The target is dihydrofolate reductase from unclassified Deltaproteobacteria.

Target sequence: MNPILLEAVVAVDERLGIGRAGTIPWRLPADLKHFKTLTRGSQAGETHAVIMGRKTWLSLPPRFRPLEGRHNVVLTRSASWEANGTQTARTLHEGVEILSRKPDLGRVFVIGGHSVYAAAMEYGCETLHVTRVSGDHGCDVFFPEFESLYDLHFLGLPAFEGTTRYRFEIWMRKRSS

Starting minibinder: DKSEPEVALWKLSDGRYILVIVQRLRYDEKSKKYVYRVQIFLVTVTKNGIELKLLKEREIEHDSMNLEFNEEVKKMVQ

This is the structural model for those sequences.
Amino acid sequence: MNPILLEAVVAVDERLGIGRAGTIPWRLPADLKHFKTLTRGSQAGETHAVIMGRKTWLSLPPRFRPLEGRHNVVLTRSASWEANGTQTARTLHEGVEILSRKPDLGRVFVIGGHSVYAAAMEYGCETLHVTRVSGDHGCDVFFPEFESLYDLHFLGLPAFEGTTRYRFEIWMRKRSS
Amino acid sequence: DKSEPEVALWKLSDGRYILVIVQRLRYDEKSKKYVYRVQIFLVTVTKNGIELKLLKEREIEHDSMNLEFNEEVKKMVQ
């Protein structure tokens, strides 16, 4: 049995920041579209999954909870916590186990926050979909350092949304040699 | 108006790469858009070094390097 491969989706500033005071300090509609296109896909017969922490779930606008067209898994240690349209797991491994039983399972994405990203990298996350947002946005929560463990496979052209410069990247886990 | 080149790079399934180089050349007063040169190369890494083969070169007009610009360039590669 092959292990389920994980892919992370994250937007970081120039210091690898991912959040400030419980929010995302930038607004990038193009990145939201990128996220939706990536995590929903168009593969017939498959439903992709998203795994996130409770804080990340609560940070989604209410109209996006649950993320439509995807299996939603929320990681929390609280036995009594529940949210409409989601499955709850206490650990990343438990969440992966729940998803492994779904006959229509497509790709599995982790979408934050810090502890979920760290757990995914410890698990052996195969692919990182990184949006680089220019500038220091004063973040207090960060994505783990990853460049020693991953090779750059795709470096997108820079683009602008207003004065905000950004680019998409894809990093693949290095093979042991 | 001439800018430093911007680049994109991605790995093909056969281990070769696509390198895209984009340079803003000028502002066109009639269209009120910038003119960009887009060059697309196939990159082959050999034991003797790096080989570049120009696949396509175009000038395109856009307001800026935005999402639509990048999607247009991506279509040129496909």
């Amino acid at each position: 049995m092959n292990p389920i491969l994980l892919e992370a989706v994250v937007a970081v500033d120039e210091r690898l920041g991912i959040g400030r005071a419980g929010t995302i300090p930038w607004r990038l509609p193009a990145d939201l579209k990128h996220f939706k296109t990536l995590t929903r896909g168009s593969q017939a017969g498959e439903t992709h999954a998203v795994i996130m922490g409770r804080k990340t779930w609560l940070s989604l606008p209410p109209r996006f909870r649950p993320l439509e067209g995807r299996h939603n898994v929320v990681l929390t240690r609280s036995a009594s916590w529940e949210a409409n349209g989601t499955q709850t797991a206490r650990t990343l491994h438990e969440g992966v186990e729940i998803l492994s039983r779904k006959p229509d399972l497509g790709r599995v994405f982790v979408i934050g926050g810090h502890s979920v990203y760290a757990a995914a990298m410890e698990y052996g996350c195969e692919t990182l979909h990184v949006t680089r947002v220019s500038g220091d946005h004063g973040c207090d929560v960060f994505f783990p350092e990853f460049e020693s463990l991953y090779d750059l496979h795709f470096l997108g052209l820079p683009a602008f949304e207003g004065t905000t410069r950004y680019r998409f990247e894809i990093w693949m886990r290095k093979r042991s040699s | 108006d001439k800018s430093e080149p911007e680049v994109a790079l991605w790995k093909l399934s056969d281990g070769r790469y696509i390198l895209v180089i984009v340079q803003r050349l000028r502002y066109d007063e009639k269209s009120k858009k910038y003119v960009y040169r887009v060059q697309i190369f196939l990159v082959t890494v050999t034991k003797n070094g790096i080989e570049l083969k120009l696949l396509k070169e175009r000038e395109i007009e856009h307001d800026s390097m935005n999402l639509e610009f990048n999607e247009e360039v991506k279509k040129m590669v496909q």

Nothing here was measured: all structures and effects on binding are model predictions.

What happens when the first trial combines V7Q, K11Q and L67D in the binder? The variant underperforms badly in silico and is dropped. In the starting design, V7 and K11 on the first strand make backbone hydrogen bonds to target R167 and H153, while helical L67 rests against target A30. The variant has no reliable bound structure, and no single change can be blamed.

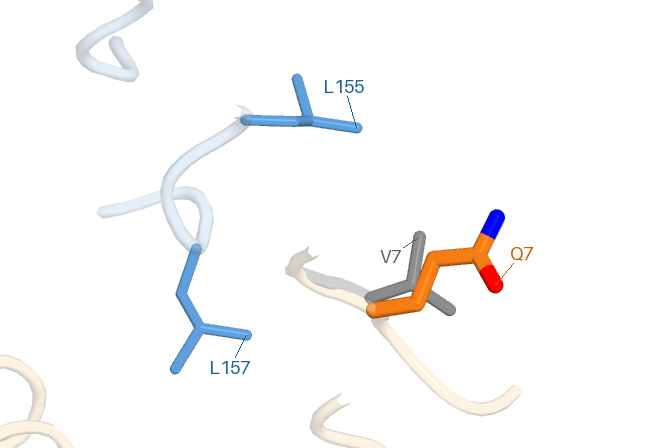
V7Q near target L155 and L157, with the old side chain gray, the new one orange and target residues blue. These views use one predicted model apiece and draw its polar contacts as dashes; a bond that most other predictions lack is treated as absent in the text.

What does V7F do alone? It is predicted to improve binding, and the variant becomes the parent sequence. F7 keeps the backbone bond to target R167 and adds packing against target L155, while binder F69 gains contact with target L157. The larger ring probably covers hydrophobic surface that valine leaves open.

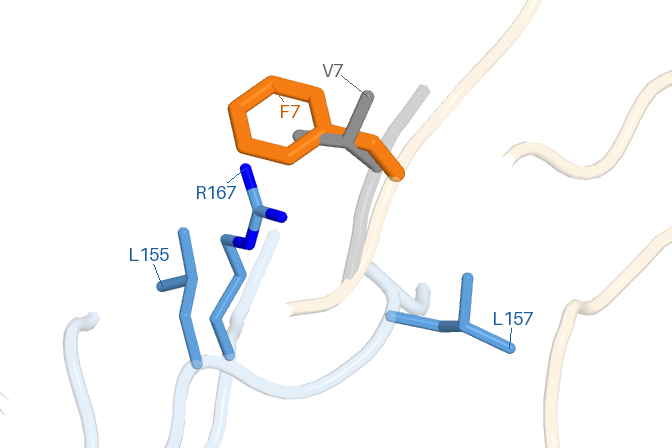
V7F with target L155, L157 and R167.

How does F7D compare? It is predicted to be very harmful, so F7 stays. Aspartate keeps the backbone bond and forms a salt bridge with target R167, but the packing on target L155 disappears, as does binder F69's contact. An ion pair seems poor compensation for placing a charge beside nonpolar surface.

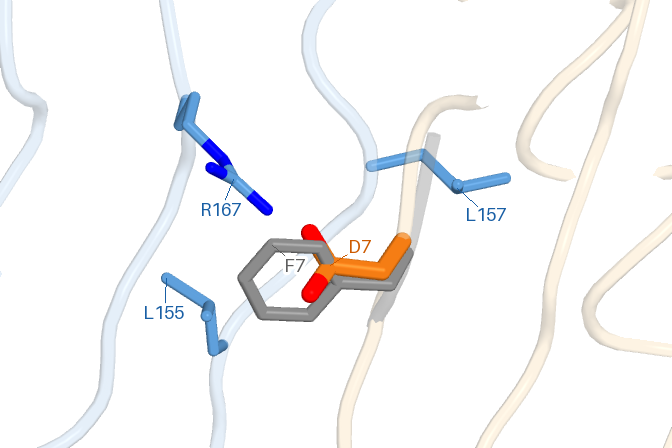
F7D with target L155, L157 and R167.

What about K74M, in the binder's helix? This change is predicted to be helpful and is kept. Lysine has no consistent partner, whereas methionine lies against target F154, plausibly because its flexible, nonpolar chain suits an aromatic ring. Binder E71 also gains a salt bridge to target K33, although binder K11 and F69 stop packing against target H153 and L157, respectively.

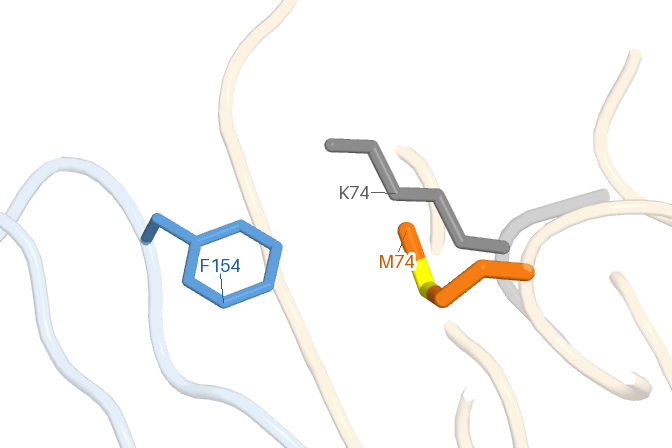
K74M beside target F154, with the old binder laid onto the new pose.

Does the charge reversal E4K matter? It is predicted to be harmless but brings no gain, so E4 remains. Neither residue at this binder loop position makes lasting contact with the target.

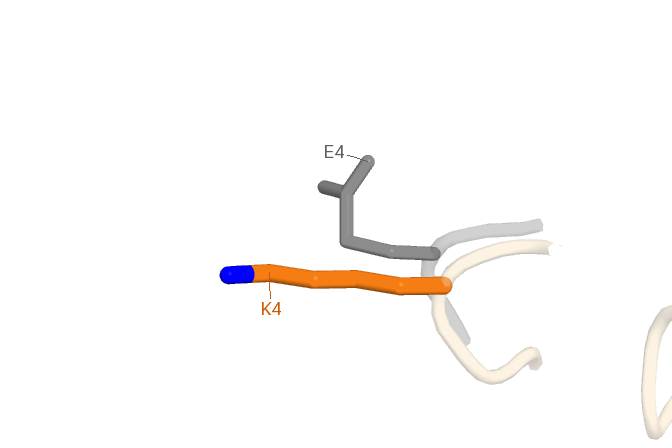
E4K, with no target residue close enough to draw.

What follows from A8F, L9E and N70S together? They are predicted to impair binding severely and are discarded. In the parent sequence, A8 fits against target G156 and L157, L9 pairs its backbone with target L155, and helical N70 both touches L157 and hydrogen-bonds to its backbone. No dependable pose emerges. Phenylalanine may crowd the space alanine occupies, but this trial cannot separate the changes.

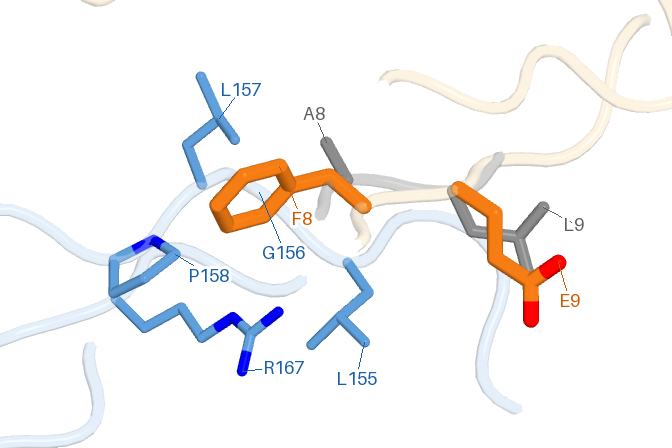
A8F and L9E laid onto the earlier design's pose, with target L155, G156, L157, P158 and R167.

How does E6M, on the first strand, fare? It performs about like the parent sequence in silico and is not adopted. Glutamate lies against target P158 and forms a salt bridge with target R165. Methionine keeps the proline contact and reaches target F160, perhaps offsetting the lost ion pair.

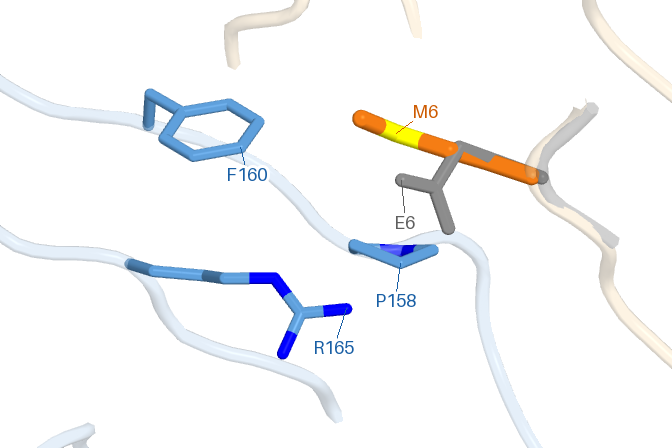
E6M with target P158, F160 and R165.

What comes of S64G, L67T and N70V? The combination outperforms the parent sequence in silico, and all three changes carry forward. T67 gives up leucine's contact with target K33 but stays against A30, and hydrogen-bonds to target E161 and Y166. V70 trades asparagine's hydrogen bond for packing on target A159, while still touching L157. Loop position 64 has no stable contact before or after. A hydroxyl near polar partners and a valine on nonpolar surface both make chemical sense, but the credit belongs to the group.

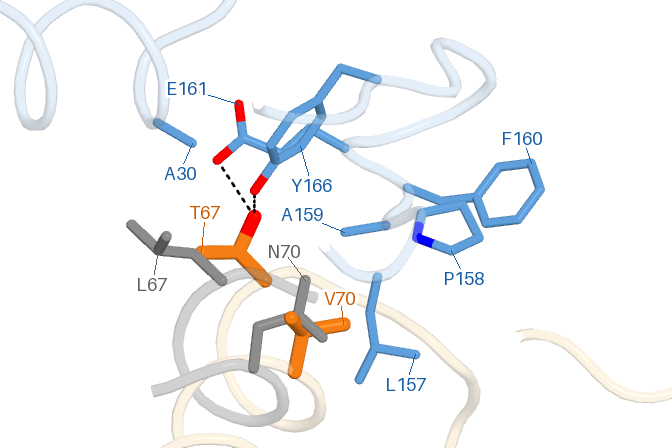
L67T and N70V with target A30, L157, P158, A159, F160, E161 and Y166.

Does E29K make a difference? The change is predicted to be neutral and is left out. This binder loop position forms no persistent target contact with either charge.

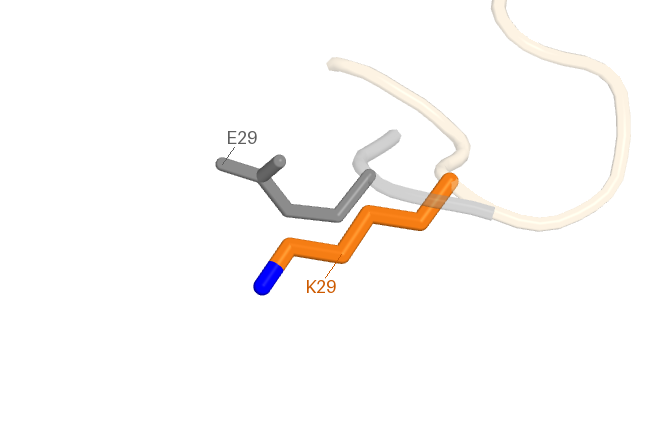
E29K, with no target residue near enough to show.

What does E6M do in the current parent sequence? This time it is predicted to be very harmful, and E6 stays. Glutamate's contacts with target P158 and R165 give way to a complex that cannot be modelled with confidence. The binder has since acquired G64, T67 and V70, so the effect appears to depend on background, though the contacts do not show why.

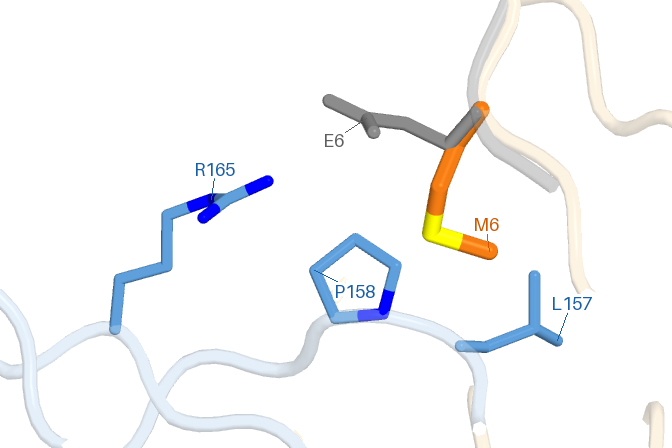
E6M laid onto the earlier design's pose, with target L157, P158 and R165.

How do E6F, A8V and V20S perform together? They underperform by a wide margin in silico and are set aside. The changes remove the charge that pairs with target R165, enlarge the alanine facing target G156 and L157, and make polar a second-strand residue that only grazes L157. With no trustworthy pose, their separate roles remain unknown.

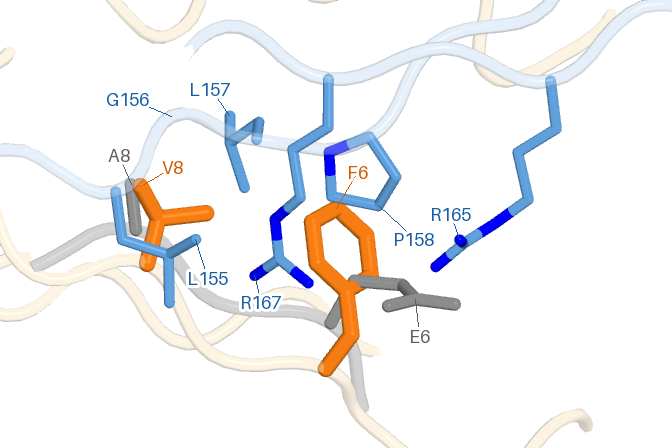
E6F and A8V laid onto the earlier design's pose, with target L155, G156, L157, P158, R165 and R167.

What is the effect of E6R? It is predicted to impair binding greatly, so the parent sequence stands. Arginine loses the contacts with target P158 and R165 and merely brushes target L157. Repulsion from R165 may contribute, although uncharged methionine also fares poorly in this background, suggesting that losing glutamate is itself costly.

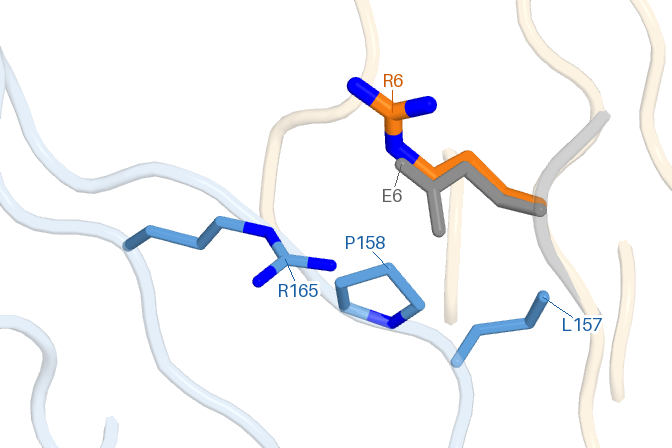
E6R with target L157, P158 and R165.

What happens with the reversion F7V? It is predicted to be harmless, though without benefit, and F7 is retained. Valine keeps the backbone bond to target R167 but loses the packing on L155. The ring's earlier advantage has faded, possibly because the helix changes now help hold the interface.

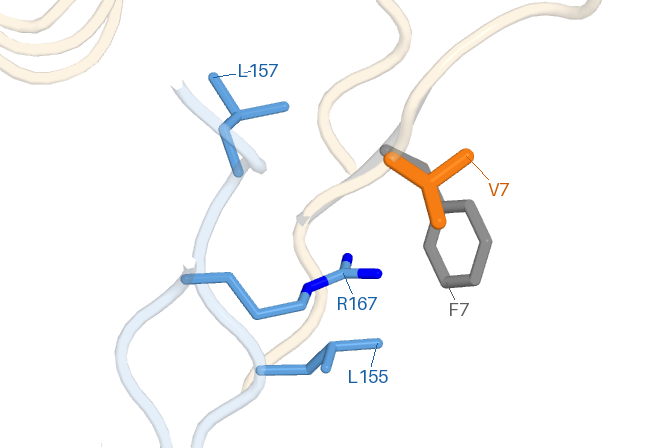
F7V with target L155, L157 and R167.

Where do E6Q, V20F and M65S lead? The set is predicted to be harmful and is not kept. Q6 still lies against target P158, but a hydrogen bond replaces the salt bridge to R165. F20 loses valine's light touch on target L157, while loop residue S65 preserves methionine's backbone pairing with target F160. Binder E71 also loses its salt bridge to target K33. The missing ion pairs could explain the decline, but no change is isolated.

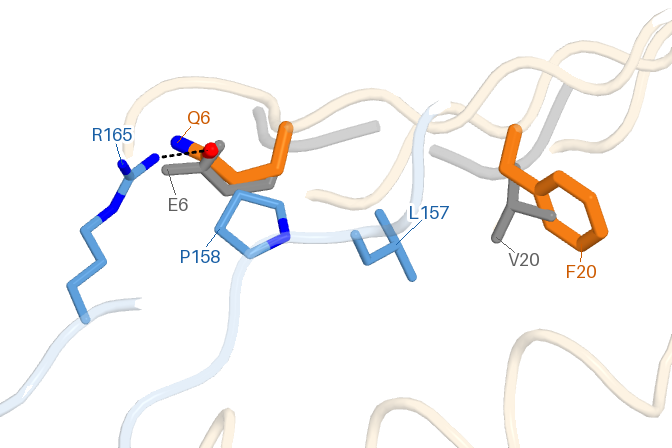
E6Q and V20F with target L157, P158 and R165.

What do F7W, W10I and N66V produce? The variant falls far behind in silico and is rejected. In the parent sequence, F7 and W10 cover target L155 and F154, and loop residue N66 skims target A159 and F160. Reshaping both aromatic side chains may spoil the strand's fit, but without a credible pose the cause stays uncertain.

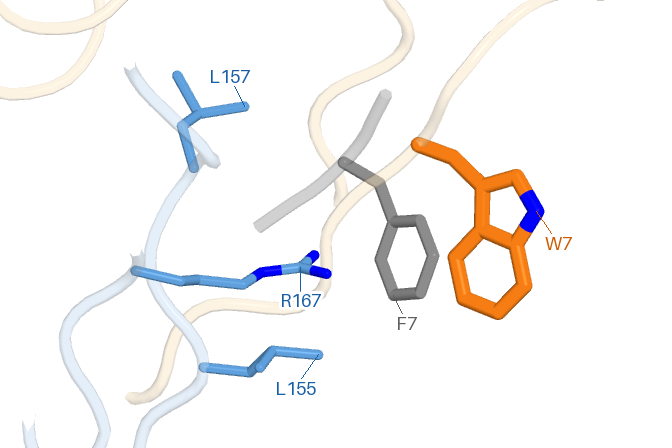
F7W laid onto the earlier design's pose, with target L155, L157 and R167.

The best design overall carries V7F, S64G, L67T, N70V and K74M. It far outperforms the starting design in silico, and its interface is predicted with confidence.

Final sequence: DKSEPEFALWKLSDGRYILVIVQRLRYDEKSKKYVYRVQIFLVTVTKNGIELKLLKEREIEHDGMNTEFVEEVMKMVQ

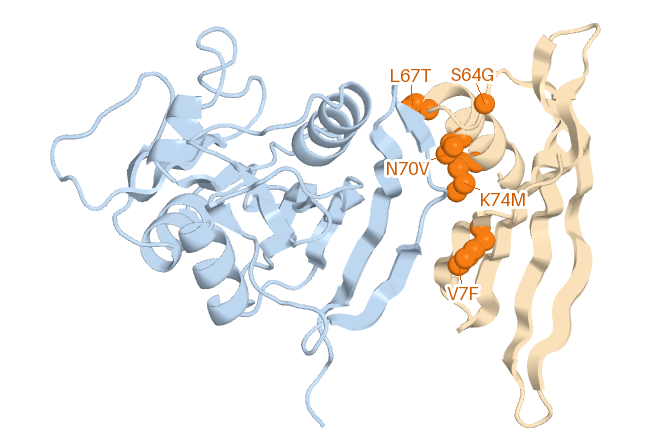
The final complex, with the target pale blue, the binder pale orange and side chains that differ from the start as orange spheres.

For this target, the predictions favor backbone pairing surrounded by hydrophobic packing. Binder L9, K11 and M65 pair with the backbones of target L155, H153 and F160. Binder A8, V22, V70, V73 and M74 gather around target L157, while W10 and M74 cover target F154. Position 7 suits a nonpolar residue, with phenylalanine helpful early and valine comparable later. A small A8 and an aromatic W10 look worth preserving, although both were changed only in combinations.

Among polar contacts, the predictions favor glutamate at binder position 6, facing target R165. The best design also pairs binder E71 with target K33 and places T67's hydroxyl near target E161 and Y166. Avoid aspartate at binder position 7, and arginine or, in the final background, methionine at position 6. Reversing the charge at binder loop positions 4 or 29 offers no predicted gain.